Variants of a minibinder against a bacterial effector binding domain

The binder covers a mixed surface on its target, a bacterial transcription activator effector binding domain-containing protein. The site runs from a helical face, across strands bearing both acidic and hydrophobic side chains, to a group of loops. The binder is a helical protein of 94 residues that meets this surface mainly through its second helix.

Target sequence: MTFKMIKKEFKLVGLKGSGEYQNFGSEVPLLAKRLLSRSDEIDYQIESEIALFEPKKSDEHKTGNFFVGLIVRGKVNKIPAGMDYLETNNHYITTRGNIMELEKLHENLLNWGTVQGYKRDLDSYIIEIYHPVSEGEEVEIYLPIIA

Starting binder sequence: DAKEDFARAMKNPRTRKLYYATSFLMRETYRHIATAGPRIFKKLEKVAKELLKLRQIIEASFPNGGKMSEETYEYLEREIARLDEKFDEIVAEM

The two are predicted to dock like this:
């Protein structure tokens, strides 16, 4: 498990959603399933599946925005109906590991960032990138920080 | 190399759709395994193993640009749909 800080740009095509934070565990995968059922409509270079999550700012912040998509390369000239194109470019702390340990990966990354003295940027999306591997799946996590 | 084979295969829309559908269902299956009790764990583990076999078939097409026979495409489409339904039934039991 390796932790680092990086400045990184992401370009993606996908679907926007919103809902209560307590329901993200079901609503985000449902939106992702809808996106992936339409993946044959995207005819430019595609890399990985990506999800973006609005950070919860306080206990009173009950609903948030999210975005599920596919990372794209090259010029995006045509966006399928109902989809959106999004670019982000931020400073992040990041780690990668087994999807089965997703909650532990988030916790360890956040704790590492605190020990390093990084401050979270709660106005930028949290990012997860999903990578099929030979015997399962890994997730890459990006937590935005104030640089 | 393997990264270029993957990128080329993902330009094939039918293969890309099957690959992402399989990968999504594997991810959801693994996510639920992490918190499942013993009986449900066994059911989800079986789904994960069947999905891995399907993904291996898809990955074997990557050196050939993701191209597969119509028979293979129909088999994969049918099996992914079956496993998706089976997964939903298992999760409903949790």
């Amino acid at each position: 498990m390796t932790f680092k800080m990086i400045k990184k740009e992401f370009k993606l095509v996908g679907l926007k959603g919103s809902g209560e934070y307590q329901n993200f565990g079901s609503e985000v995968p449902l939106l992702a399933k809808r996106l992936l059922s339409r993946s044959d409509e995207i005819d430019y270079q595609i890399e990985s599946e990506i999800a973006l999550f609005e950070p919860k700012k306080s206990d009173e912040h009950k609903t948030g925005n999210f975005f599920v998509g596919l990372i794209v390369r090259g010029k995006v000239n045509k966006i399928p109906a109902g989809m959106d194109y999004l670019e982000t470019n931020n400073h992040y702390i990041t780690t990668r590991g087994n999807i089965m340990e997703l909650e532990k990966l988030h916790e360890n990354l956040l704790n590492w960032g605190t020990v390093q003295g990084y401050k979270r940027d709660l106005d930028s999306y949290i990012i997860e990138i999903y990578h099929p591997v030979s015997e399962g799946e890994e997730v890459e996590i990006y937590l935005p920080i104030i640089a | 190399d393997a990264k270029e084979d993957f990128a080329r295969a993902m330009k094939n829309p039918r293969t890309r759709k099957l690959y992402y559908a399989t990968s999504f269902l594997m991810r959801e299956t693994y996510r639920h395994i992490a918190t499942a009790g013993p009986r449900i764990f066994k059911k989800l583990e079986k789904v994960a193993k069947e999905l891995l076999k399907l993904r291996q078939i898809i990955e074997a097409s990557f050196p050939n640009g993701g191209k597969m026979s119509e028979e293979t495409y129909e088999y994969l489409e049918r099996e992914i749909a079956r496993l998706d339904e089976k997964f939903d039934e298992i999760v409903a039991e949790m």

All structures and binding outcomes described here are computed predictions, and none has been measured. Each variant is made from and ranked against the template, meaning the best design up to that point. Mutations always refer to the binder.

The Y30H variant is predicted to bind about as tightly as the starting template. On helix 2, Tyr30 lies against target Ile99, Met100 and Gly136, whereas the smaller histidine reaches only Met100. A new salt bridge between binder Asp88 and target Lys33 may offset the loss. The template is unchanged.

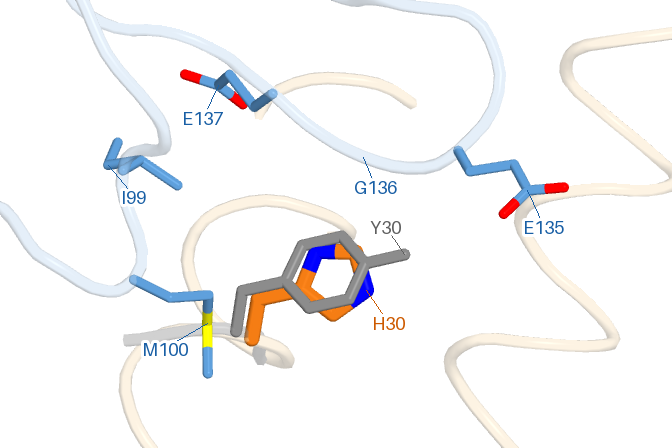
Y30H beside target Ile99, Met100 and Gly136, with the old side chain in gray, the new one in orange and target residues in blue. Each close-up shows one of several predicted models, with close polar atoms joined by dashes; the text follows the consensus of the predictions, so the two can differ.

For P13N/R16I, predicted binding is flat, and neither helix 2 mutation is kept. Asn13 touches target Asp40 as the proline does. Ile16 trades the arginine's hydrogen bonds to the backbone of target Ser39 and Ile42 for packing against Ser39 and Asp40, which suggests that those bonds are replaceable.

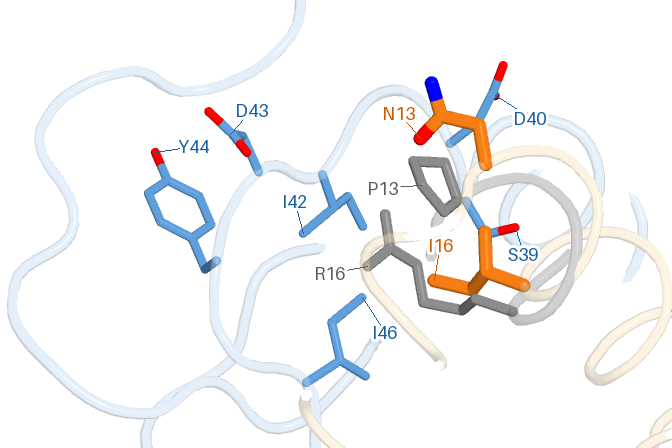
P13N/R16I near target Ser39, Asp40 and Ile42.

Against the template, R16H/F24G loses on predicted affinity. The variant cannot be placed reliably on the target, so its contacts are unknown. In the template, Phe24 of helix 2 covers target Pro29, Ala32, Lys33 and Leu36. Glycine would remove that cover and could loosen the helix, although its effect is not separable from that of His16.

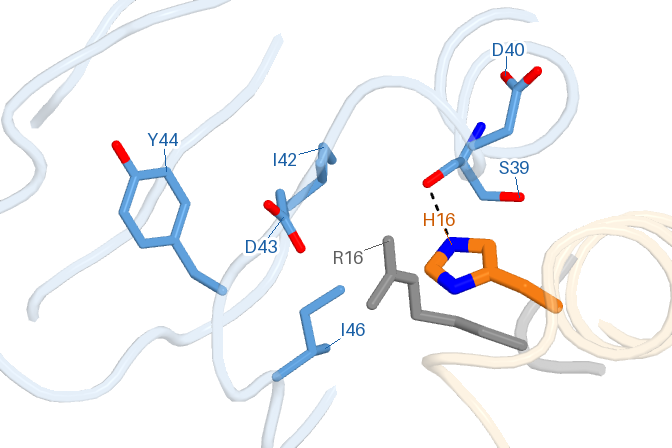
R16H near target Ser39, Ile42 and Ile46.

S23P/T29S makes for a worse binder in the model. Ser23 only grazes target Pro132 and Glu137, Pro23 rests on Pro132, and binder position 29 has no lasting contact either way. The contacts do not explain the decline, but proline lacks a backbone amide hydrogen and may distort helix 2.

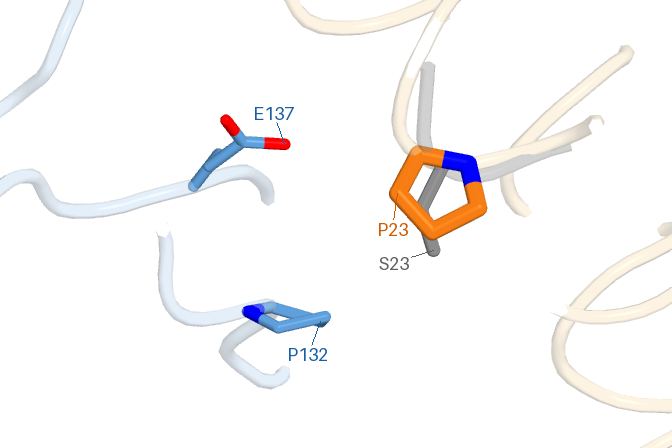
S23P beside target Pro132 and Glu137.

With R16K/R55K, interaction with the target is expected to be disfavoured. Lys16 preserves the hydrogen bonds to target Ser39 and Ile42. On helix 3, Lys55 retains the arginine's bond to the backbone of target Val133 but loses that to Gly136. Both mutations conserve charge, so side-chain geometry may be what matters.

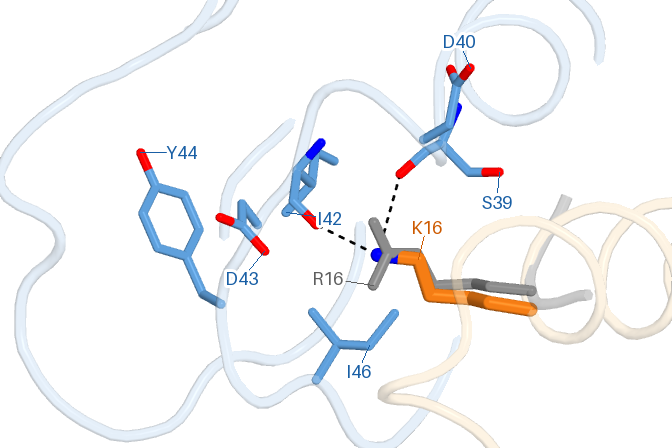
R16K alongside target Ser39, Ile42 and Ile46.

Versus the template, R27M is predicted to bind far worse. Arg27, on helix 2, forms salt bridges with target Glu49 and Glu137 while lying against Ile99 and Tyr130. The methionine variant yields no dependable bound structure. This single mutation suggests that a long, greasy side chain cannot stand in for the positive charge between these glutamates.

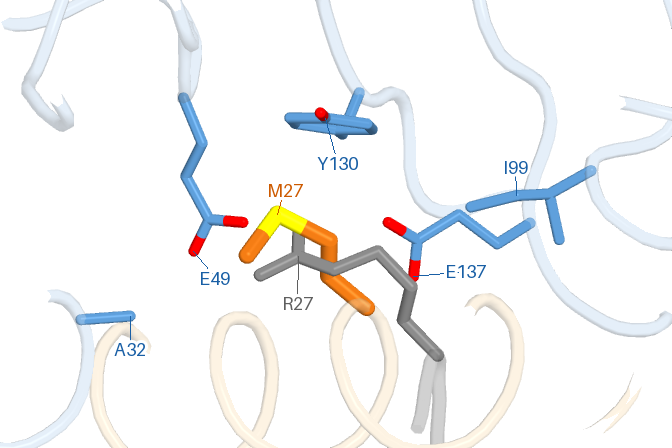
R27M among target Glu49, Ile99, Tyr130 and Glu137.

The F24S/R31N variant is computed to bind less tightly than the template, and its position on the target is uncertain. Serine probably cannot cover the target helix around Pro29 and Leu36 as Phe24 does. Asparagine may also be too short to reproduce the hydrogen bond from binder Arg31 to the backbone of target Gly25.

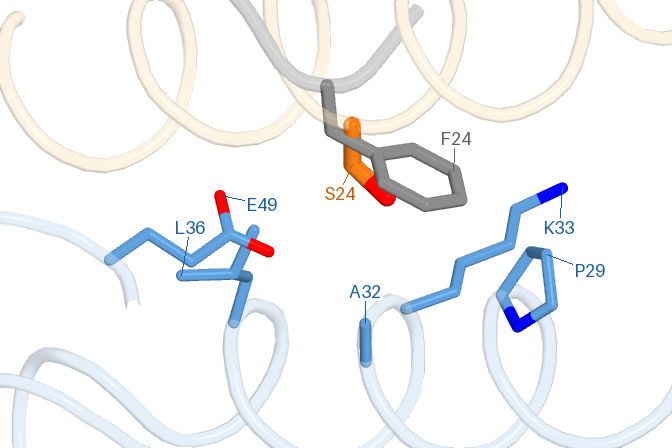
F24S facing target Pro29, Ala32, Lys33 and Leu36.

For Y20L, predicted binding is up sharply, and this variant becomes the template. On helix 2, Tyr20 contacts target Leu36, Ile46 and Leu70 and hydrogen bonds to the Glu47 backbone. Leu20 keeps only the leucine contacts. Meanwhile, target Glu137 loses its salt bridge to binder Arg27 but engages binder Ser23, Met26 and Arg55. A compact aliphatic side chain may fit this hydrophobic patch better and let the helix settle.

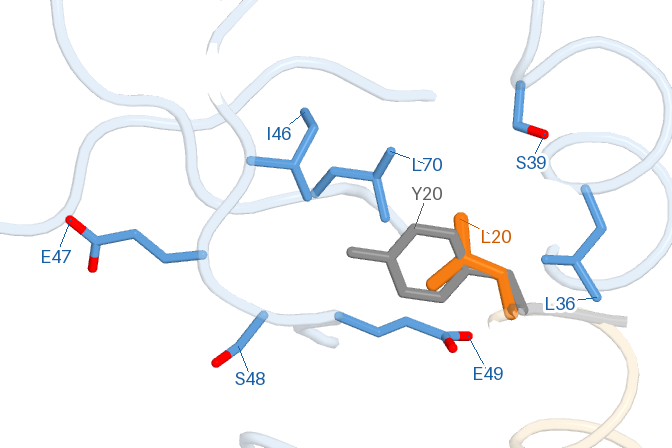
Y20L with target Leu36, Ile46, Glu47 and Leu70.

Against the new template, R55H ties on predicted affinity and is not adopted. Histidine stays against target Pro132 but gives up the arginine's backbone hydrogen bonds and its salt bridge to target Glu137. New helix 1 contacts, from binder Phe6 and Met10 to target Glu47 and Ile46 respectively, may compensate.

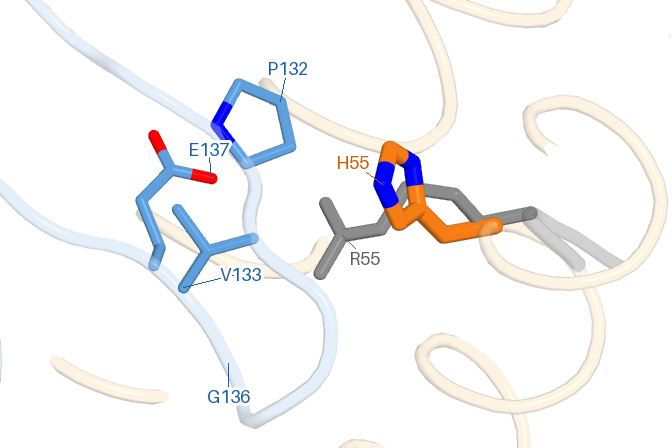
R55H near target Pro132, Val133, Gly136 and Glu137.

M10F/R27Y makes for a much worse binder by prediction, with no reliable docked arrangement. Met10 on helix 1 only brushes target Ile46, whereas Arg27 pairs with target Glu49. Loss of that charge is the likelier cause, given R27M, though Phe10 may contribute.

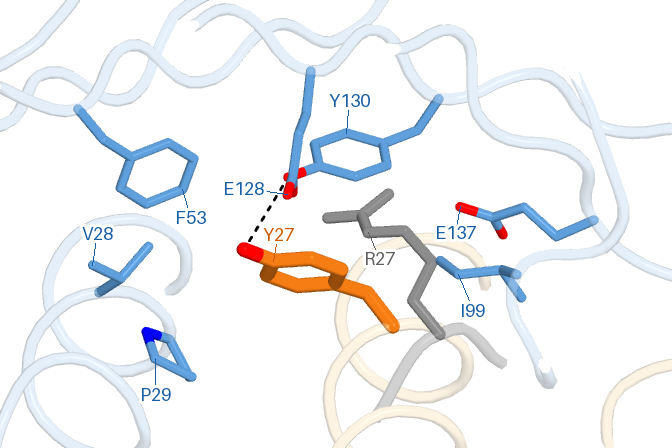
R27Y among target Ile99, Tyr130 and Glu137.

With L20Q/A34L, the modelled interaction is strongly disfavoured. Gln20 keeps contact with target Leu36 and hydrogen bonds to Ser39 but no longer reaches Leu70, and binder Ser23 and Met26 lose interactions with target Glu137. Further along helix 2, Leu34 gains contact with target Met100. A polar amide in the leucine patch is a plausible cost, but neither mutation is tested alone.

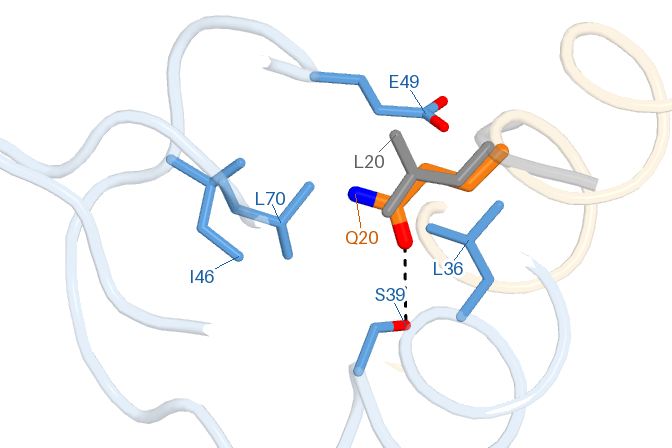
L20Q with target Leu36, Ser39 and Leu70.

Versus the template, A21L/Y30L is predicted to bind better, and both mutations are carried forward. Leu21 rests against target Leu36, which alanine scarcely reaches. Leu30 loses the tyrosine's hydrogen bond to the backbone of target Glu135 but still meets Ile99, Met100 and Gly136, and binder Ala34 now touches target Met100. Improved hydrophobic packing at either helix 2 site could account for the gain.

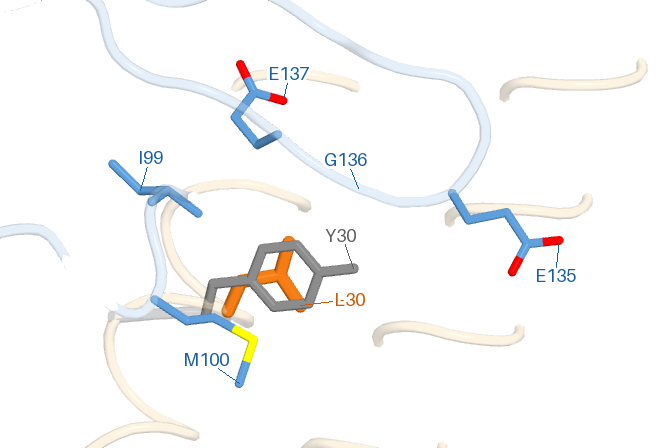
Y30L beside target Ile99, Met100, Glu135 and Gly136.

The P13V/L20V variant is expected to bind about as tightly as the template, which is retained. Val13 maintains the contact with target Asp40. The shorter Val20 reaches target Leu36 but not Leu70, while binder Arg16 adds a hydrogen bond to the backbone of target Tyr44. The Leu70 contact thus seems dispensable here, with position 20 still aliphatic.

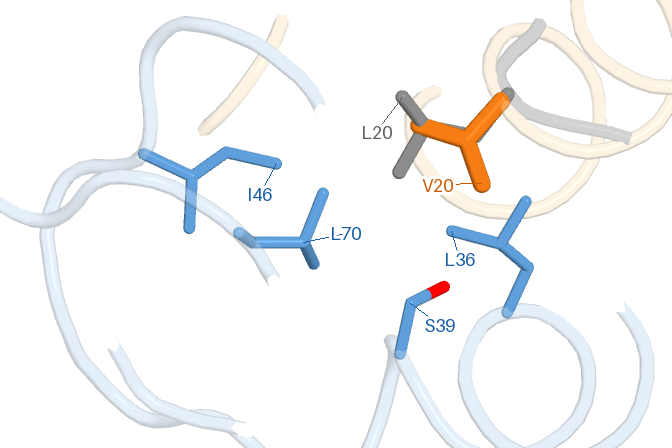
L20V with target Leu36 and Leu70.

For L18V/F24H, computed binding is level, and the template stays. Position 18 of helix 2 makes no persistent target contact. His24 loses the phenylalanine's contacts with target Ala32 and Lys33, keeps Pro29 and Leu36, and hydrogen bonds to the Pro29 backbone. A ring may preserve packing that glycine and serine cannot supply.

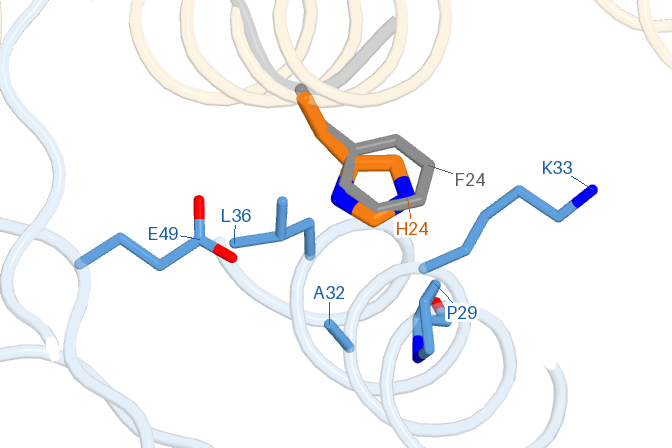
F24H facing target Pro29, Ala32, Lys33 and Leu36.

Against the template, L20Y/D84N loses on modelled affinity. Tyr20 regains its contacts with target Ile46 and the Glu47 backbone. On helix 4, Asn84 replaces the aspartate's salt bridge to target Lys33 with a hydrogen bond. The result agrees with the earlier preference for leucine at position 20, though the lost charge may also matter.

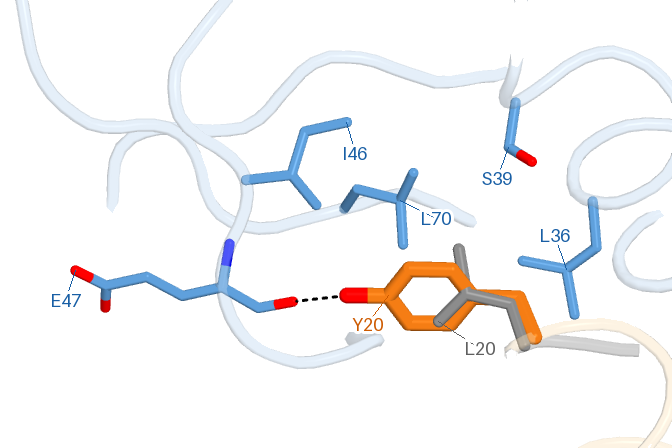
L20Y with target Leu36, Ile46, Glu47 and Leu70.

S23A makes for an essentially unchanged binder in the prediction and is not kept. Alanine, like serine, only skims target Pro132 and Glu137. The hydroxyl appears unnecessary in this template, which fits a backbone explanation for the earlier proline variant.

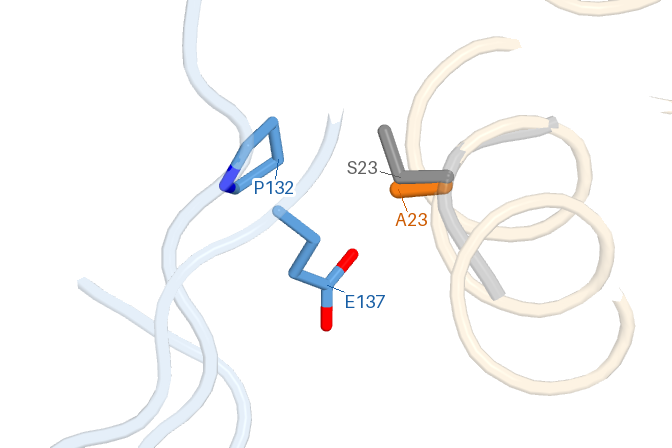
S23A beside target Pro132 and Glu137.

With R27L/D84E, interaction is predicted to be heavily disfavoured. Leu27 still touches target Ile99, Tyr130 and Glu137 but cannot form the salt bridges to Glu49 and Glu137 that arginine makes in this template. Glu84 hardly reaches target Lys33, and binder Arg31, Ala34 and Leu52 also lose contacts. The result again points to Arg27, although Glu84 may share responsibility.

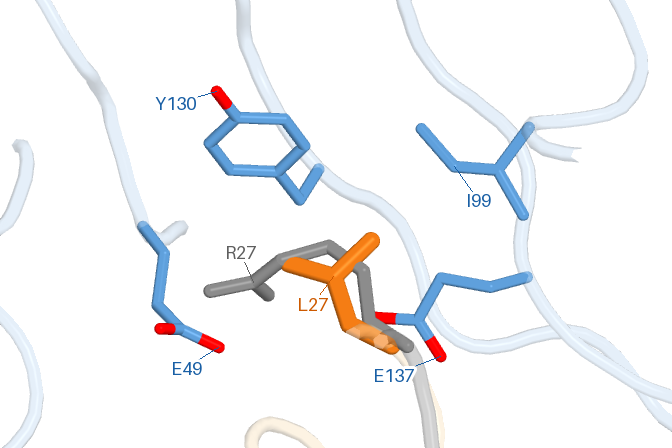
R27L among target Glu49, Ile99, Tyr130 and Glu137.

Versus the template, M26L/I33M is computed to bind better, and both helix 2 mutations are adopted. Met26 makes only glancing contact with target Glu137, whereas Leu26 sits against both Gly136 and Glu137. Binder position 33 remains at the fringe of target Met100. The contacts hint at Leu26 as the source of the gain, but no variant isolates it.

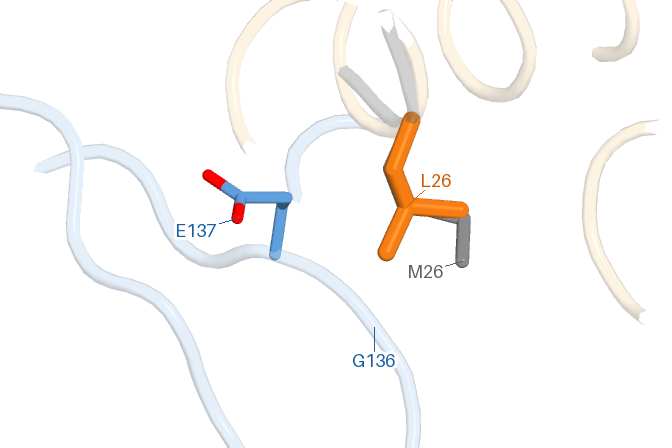
M26L beside target Gly136 and Glu137.

The best design overall is Y20L/A21L/M26L/Y30L/I33M. Its interface is modelled with confidence, and it is predicted to bind far better than the starting design.

Final binder sequence: DAKEDFARAMKNPRTRKLYLLTSFLLRETLRHMATAGPRIFKKLEKVAKELLKLRQIIEASFPNGGKMSEETYEYLEREIARLDEKFDEIVAEM

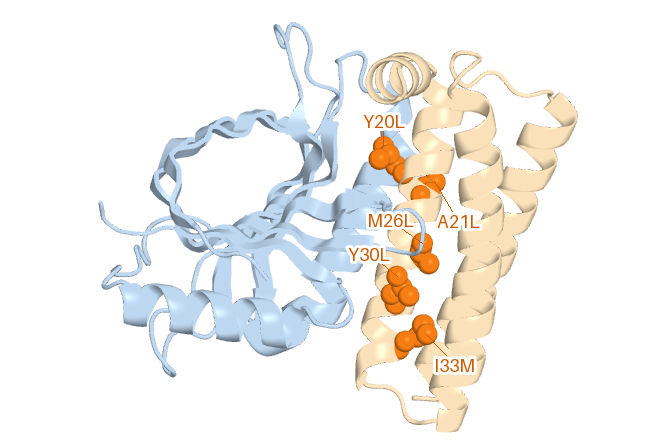
The final complex, with the target in pale blue, the binder in pale orange and side chains that differ from the start as orange spheres.

Taken together, the predictions favour a binder helix that sets a positive charge amid hydrophobic packing. Arginine at position 27 pairs with target Glu49 and Glu137, and every variant that replaces it fares far worse. Position 20 favours a compact aliphatic residue facing target Leu36, and position 24 appears to need a ring, phenylalanine or histidine, against the target helix. Leucines at 21, 26 and 30, each introduced as part of a pair, suit target Leu36 and the loops around Met100 and Gly136.

Binder positions 13, 16 and 55 tolerate some substitutions, while Asp84 is best retained opposite target Lys33, on evidence from paired mutations only. The predictions argue against a neutral residue at 27 or tyrosine at 20 and, less directly, against glutamine at 20, proline at 23, and glycine or serine at 24.